# A minibinder against a short-chain dehydrogenase/reductase

The target was an Enterobacteriaceae oxidoreductase of the short-chain dehydrogenase/reductase family, possibly just one domain of it.

Target sequence: MSHFEGKVALITGGAHGIGKGIAKQFAERGAHTVIVDYNEANGIKTAQELTFGNVKSLFVKTDVSDPQALAEVRRKVIEAYGRIDILVLNAGVAFAIKSKTLLSKSGTKHSQST

The site was a largely hydrophobic strand with helices on either side, and the binder was a 78-residue miniprotein.

Starting binder: MTLEEFIEIAKESGSEVFAIMIFRPEAKPDEDGDDEVSLAVLVFNKDGKLIHAAQYTIKEEEAPDFITQQAILFEELQ

Backbone model:
Amino acid sequence: MSHFEGKVALITGGAHGIGKGIAKQFAERGAHTVIVDYNEANGIKTAQELTFGNVKSLFVKTDVSDPQALAEVRRKVIEAYGRIDILVLNAGVAFAIKSKTLLSKSGTKHSQST
Amino acid sequence: MTLEEFIEIAKESGSEVFAIMIFRPEAKPDEDGDDEVSLAVLVFNKDGKLIHAAQYTIKEEEAPDFITQQAILFEELQ
Repeated sequence: MSHFEGKVALITGGAHGIGKGIAKQFAERGAHTVIVDYNEANGIKTAQELTFGNVKSLFVKTDVSDPQALAEVRRKVIEAYGRIDILVLNAGVAFAIKSKTLLSKSGTKHSQST
Repeated sequence: MTLEEFIEIAKESGSEVFAIMIFRPEAKPDEDGDDEVSLAVLVFNKDGKLIHAAQYTIKEEEAPDFITQQAILFEELQ
């Protein structure tokens, strides 16, 4: 299955748990992956596991609350792949502002009106 | 650092952006198999507009496949 062949998927919290499972699903469908996580040992292991055949995986140790760390992620991904196609924000660090707005809208607006 | 900053990084490469939130599962007082997770699926198109928002409660073991199927669905709609 190669639905995502040539695509690059970045997964925050991708070194373990649900995030690792998501990264594996993308890799099995041909996507190159970027594992963004603070846990270096798990991140390295996951990237090794998801590098097979023509599929590559890149681990970037990142504290997603640190703006300088995110610039480093961007730089490494562009150097390695030249693109990012799918962004999965599994670690809930950055959602608070958007989540508050969306929860208000989904609680008061019906989906059919959008 | 926010969702918007991640989206801006992705948009510089022309990427479609897909955001997934996992709400904390809570222990249930009864019934076996208390391994569900609340999952908010928010999808932003390549212009940074929110095009889908829904919340699901599913078994944690099914979440990776479910999220990947959402990515397939919304990529095909682009």

At the outset, binder strand 1 ran alongside target I86 and L87. Binder helix 1 faced target L70, R74 and L89, while helix 2 covered target F4, I22, F26 and their neighbours. All structures and binding effects here are model predictions, not experimental findings. Each trial edited the parent sequence, meaning the best binder up to that point.

## The two helices and strand 1

Trial 1 paired I7W with D65E and, put simply, left predicted binding about as before. In helix 1, I7 had grazed target L87, but tryptophan found no lasting partner. In helix 2, D65 had formed a salt bridge with target R29, whereas the longer glutamate rested against target Q25. Neither edit was kept.

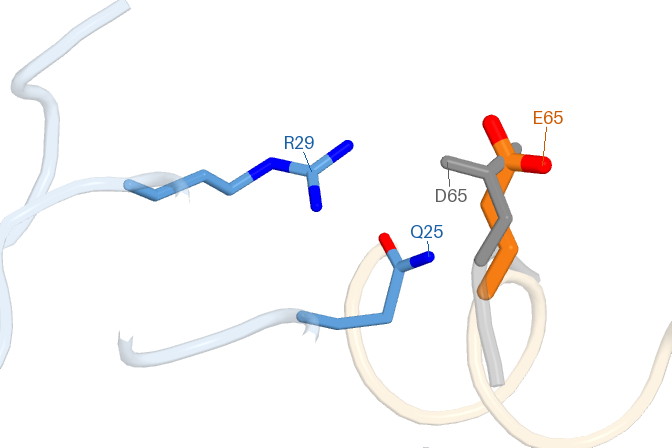
D65E is shown near target Q25 and R29, with the old side chain gray, the new one orange and target residues blue. These views use one predicted model apiece and draw its polar contacts as dashes; the discussion ignores those that don't recur across predictions.

In trial 2, our model estimated that E12R and I20L hardly changed binding. The arginine put a positive loop residue beside the equally positive target R74. On strand 1, L20 met target V88 and made backbone hydrogen bonds to target L87 and L89, as the binder moved and its S15 lost a hydrogen bond to target I84. Gains and losses may have cancelled, and the parent sequence stayed.

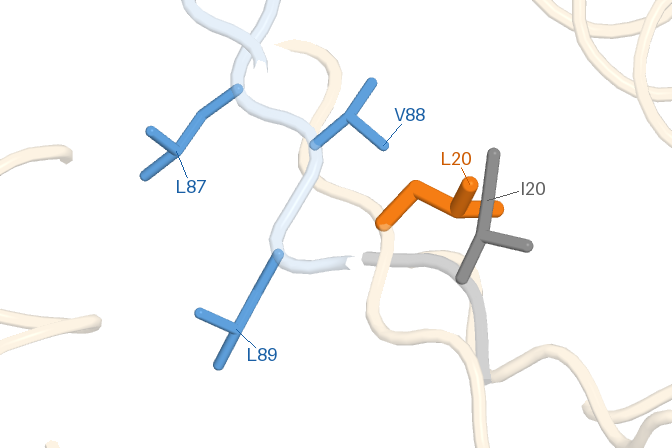
I20L is shown with target L87, V88 and L89.

In trial 3, the F6A and D65E changes helped predicted binding. F6 in helix 1 had lain against target L70, L87 and L89, while alanine only brushed L87. E65 again gave up the bridge to target R29. The binder resettled, bringing its I9 onto target I84, I67 onto target F26 and A71 onto target F4. Removing the bulky ring may have allowed a better overall fit, although F6A was never tried alone. Both edits entered the parent sequence.

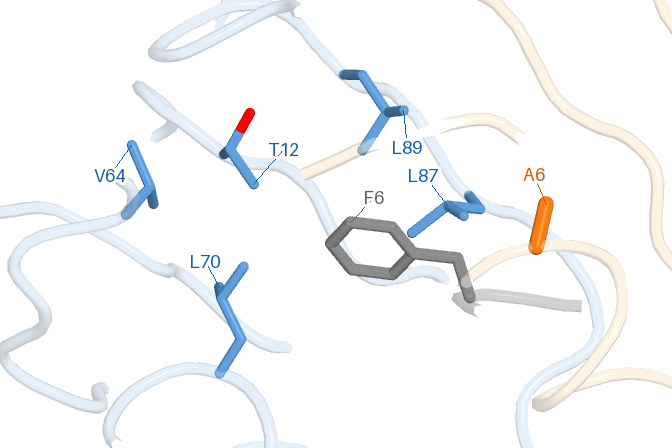
F6A is shown with target T12, V64, L70, L87 and L89.

In trial 4, the sequence containing M21I and K28E was predicted to bind about as tightly as the parent sequence. On strand 1, isoleucine kept methionine's contact with target L89 and added target F95. Loop position 28 had no stable partner with either charge. The extra hydrophobic contact brought no evident benefit, and both edits were dropped.

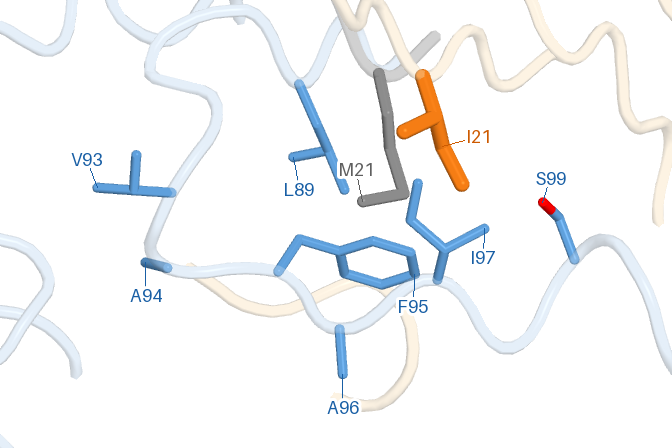
M21I is shown with target L89, V93 to I97 and S99.

## Strand 1 and the loop before it

Trial 5 combined S13L with A19Q, and the binder was predicted to stick less tightly. Loop residue S13 had leaned on target R83, whereas L13 made a backbone hydrogen bond to target R74. On strand 1, Q19 traded alanine's faint contact with target L87 for a backbone bond to target D85. The binder shifted, losing the contacts of its I9 with target I84 and its I20 with target V88, which may explain the decline. The edits were discarded.

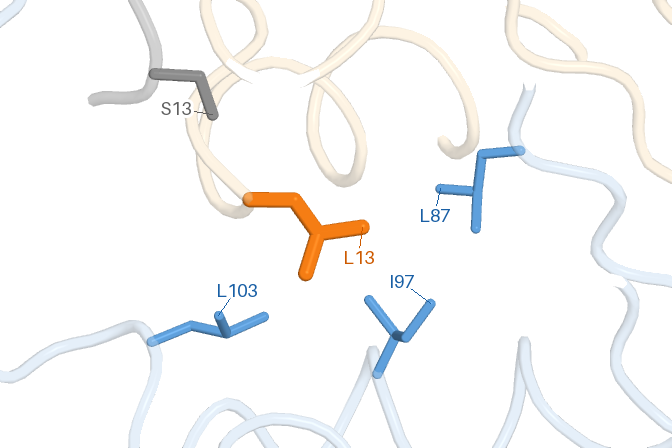
S13L is shown with target L87, I97 and L103, with the old binder overlaid on the new pose.

In trial 6, our model estimated that S13A and L50V diminished binding. Position 13 moved from target R83 to target I84, while loop position 50 stayed out of the interface. The binder repositioned and, despite some new contacts, lost those of I67 and A71 with target F26 and F4. That loss of aromatic packing was a plausible cost, and the parent sequence stood.

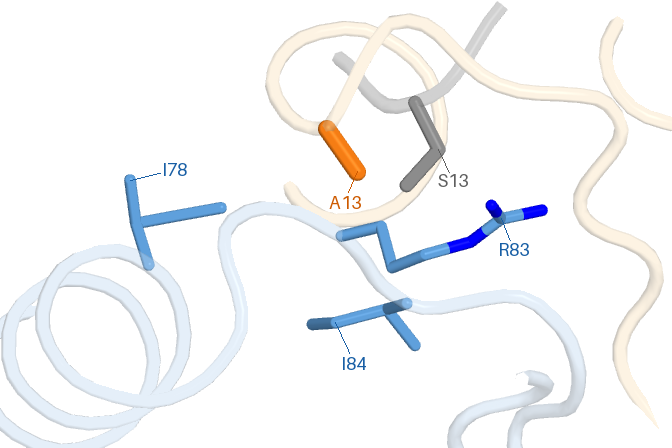
S13A is shown with target I78, R83 and I84.

In trial 7, the A19Q and F23V changes improved predicted binding. Both positions on strand 1 had made only glancing contacts, with target L87 and F95 respectively. Now Q19 formed backbone hydrogen bonds with target D85 and L87, taking over from binder F18, and V23 formed one with target L89. The strand had thus changed register, pairing different residues across the interface.

Valine suits strands and may have encouraged this arrangement. Since A19Q had also appeared in the unfavourable trial 5, its effect seemed to depend on its partner. Both edits were carried forward.

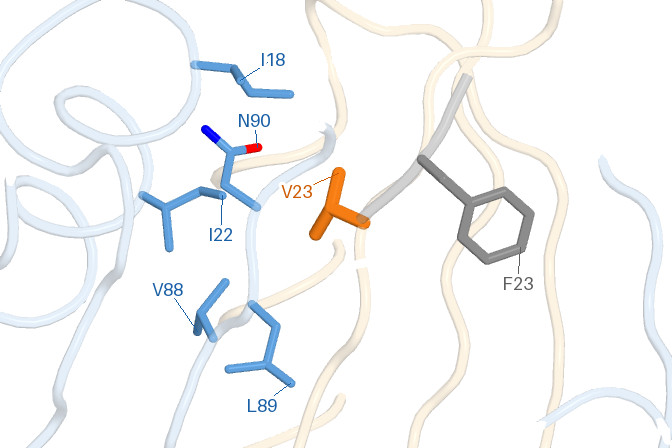
F23V is shown with target I18, I22, V88, L89 and N90, with the old binder overlaid on the new pose.

In trial 8, the sequence containing E12Q and F18L was predicted to bind more loosely. Loop residue E12 now had a salt bridge with target R74, which neutral glutamine could not keep. On strand 1, F18 had rested against target D85, but L18 took the backbone bonds to target D85 and L87 away from binder Q19. Either the lost charge pair or the slipped register could have been responsible. Neither edit was retained.

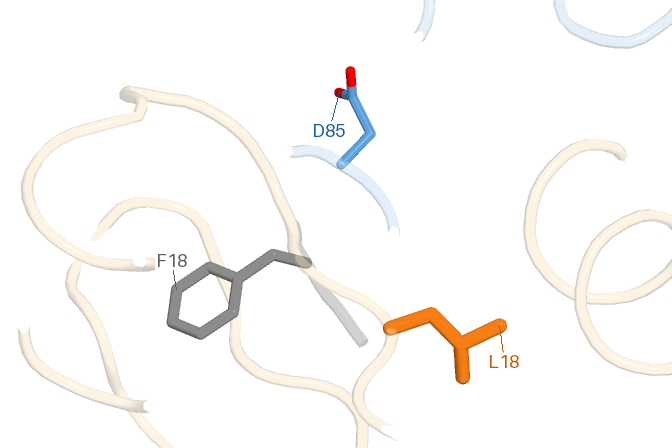
F18L is shown with target D85, with the old binder overlaid on the new pose.

## The binder's sheet

Trial 9 introduced Y56S and I58N, which, put simply, made predicted binding far weaker. On strand 3, Y56 had contacted target H110 and I58 target Q112. The smaller, polar replacements held neither, and the binder moved. Serine and asparagine are also poorer strand formers, so the sheet itself may have suffered. The parent sequence was unchanged.

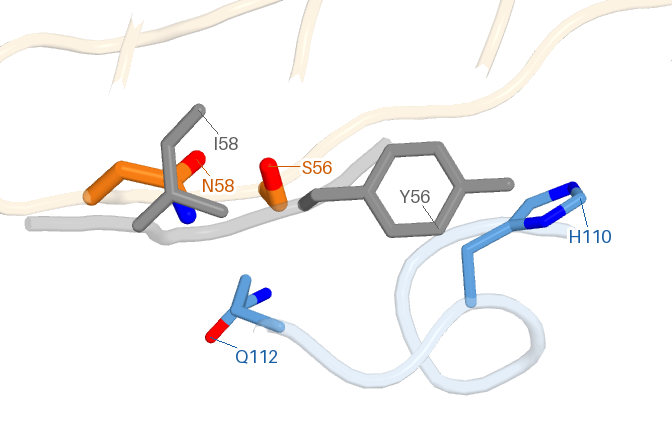
Y56S and I58N are shown with target H110 and Q112.

In trial 10, our model estimated that M21I and D35N boosted binding. Like methionine, I21 on strand 1 touched target V88 and made backbone bonds to target L87 and L89. Loop position 35 had no lasting contact before or after, so the contacts did not explain the gain. Branched isoleucine may have steadied the newer register, which was absent when M21I appeared in trial 4, but removing the charge at 35 could also have mattered. Both edits joined the parent sequence.

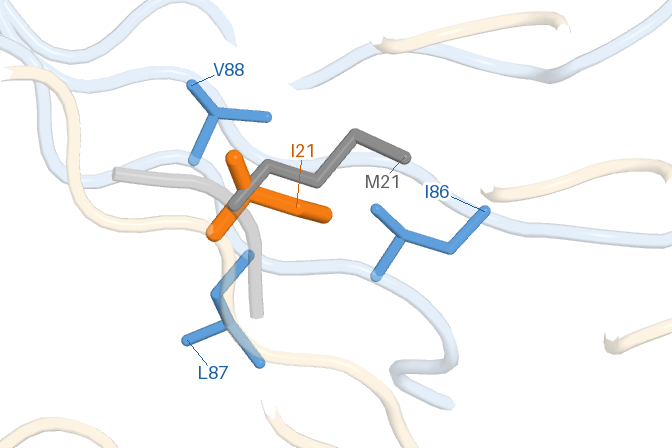
M21I is shown with target I86, L87 and V88.

In trial 11, the S15I and I21V changes hurt predicted binding. Loop residue S15 had hydrogen-bonded to target D85 and the backbone of target I84, whereas isoleucine, lacking a hydroxyl, merely lay against I84. V21 preserved the strand pairing but, being shorter, no longer reached target V88. Binder M1 also left target T12 and V64. Either edit could have carried the cost, and neither was kept.

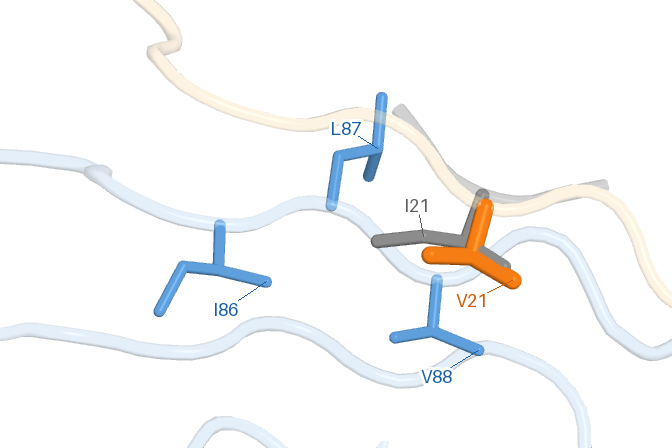
I21V is shown with target I86, L87 and V88.

In trial 12, the sequence containing V23E and T57G was predicted to bind far more loosely. E23 lost valine's backbone bond to target L89, and G57 on strand 3 lost a slight contact with target K109. The register slipped, leaving binder I20 and I22 paired with target L87 and L89. A charge beside a hydrophobic strand and a flexible glycine within the sheet were both plausible causes. The edits were set aside.

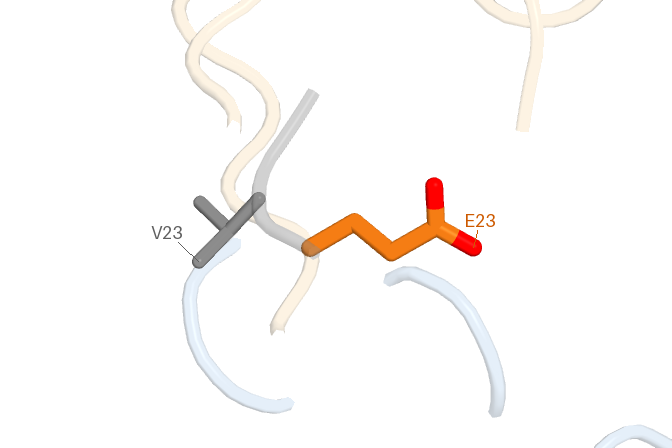
V23E is shown with the old binder overlaid on the new pose and no target residue near enough to draw.

## The helices and their surroundings

Trial 13 brought in E8R and E62L, and the binder was predicted to stick about as before. In helix 1, arginine replaced a fleeting contact with target R74 by a close approach of like charges, while binder E12 gained a salt bridge to that same R74, perhaps compensating. Position 62 in helix 2 had no regular partner either way. The parent sequence remained.

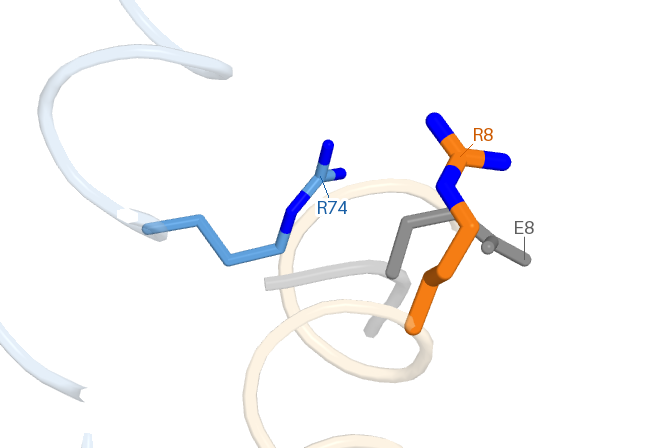
E8R is shown with target R74.

In trial 14, our model estimated that S13K and E62S weakened binding. S13 had nestled against target R83 and I84, hydrogen-bonding to the I84 backbone, whereas lysine only skimmed target G82. Binder S15 also lost its bond to target I84, and position 62 stayed uninvolved. Leucine, alanine and lysine at 13 had all accompanied predicted losses, suggesting that this loop preferred a small polar residue, though none was tried alone. Both edits were dropped.

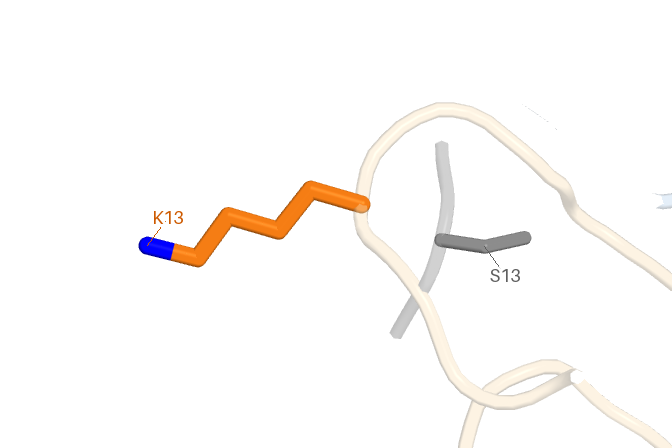
S13K is shown with the old binder overlaid on the new pose and no target residue within drawing range.

In trial 15, the E5R and E36Q changes were roughly neutral for predicted binding. In helix 1, arginine kept glutamate's contact with target L70 and added target P67, presumably using the nonpolar stem that both side chains have. Position 36 on strand 2 had no persistent contact in either form. The edits were not adopted.

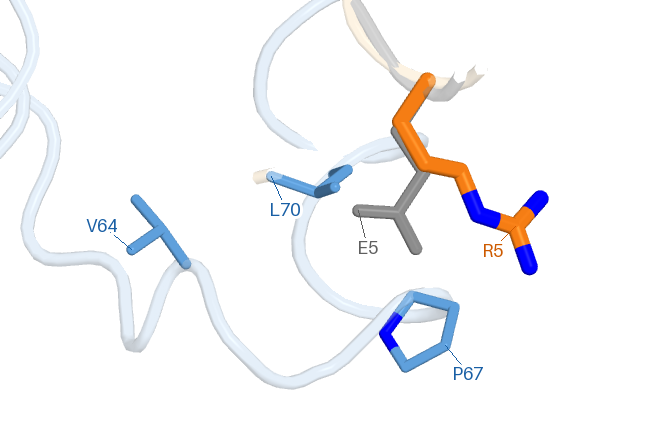
E5R is shown with target V64, P67 and L70.

In trial 16, the sequence containing L3K and T68A was predicted to bind less tightly. In helix 1, L3 had brushed target L89, while lysine lay against target I97. In helix 2, T68 had touched target F4, Q25, F26 and R29, but alanine reached neither aromatic ring. The binder also shifted, taking its M1 off target T12 and V64. Poorer filling of the aromatic patch may have contributed, and neither edit was kept.

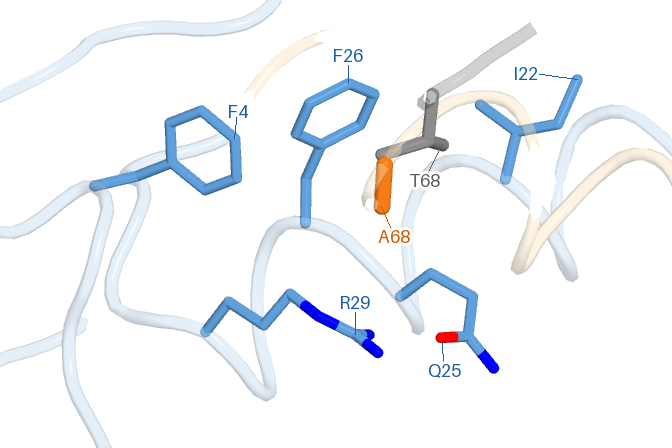
T68A is shown with target F4, I22, Q25, F26 and R29.

## What this target wants

The best design came from trial 10 and carried F6A, A19Q, M21I, F23V, D35N and D65E. It was predicted to bind far better than the start, with a confidently modelled interface.

Final binder: MTLEEAIEIAKESGSEVFQIIIVRPEAKPDEDGDNEVSLAVLVFNKDGKLIHAAQYTIKEEEAPEFITQQAILFEELQ

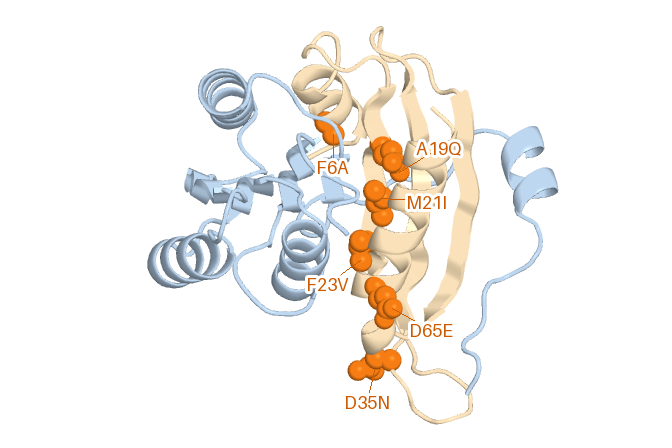
The final complex is shown with the target pale blue, the binder pale orange and side chains that differ from the start as orange spheres.

The predictions favored a binder strand whose Q19, I21 and V23 paired through the backbone with target D85, L87 and L89. Isoleucine at 21 also reached target V88, and F18 accompanied the preferred register. In the preceding loop, the predictions favored serines at 13 and 15, hydrogen-bonding around target I84 and D85.

On one flank, they favored a small residue at binder position 6, with hydrophobic M1 and I9 covering target L70 and its neighbours. On the other, binder P64, I67, T68, A71 and I72 covered the surface around target F4, I22 and F26, with a salt bridge from binder E75 to target K7 at the edge.

Because edits came in pairs, the cautions remain inferences. The predictions argued against replacing the loop serines, trimming binder I21 or T68, and above all against a charge at 23 or small polar residues or glycine at 56 to 58.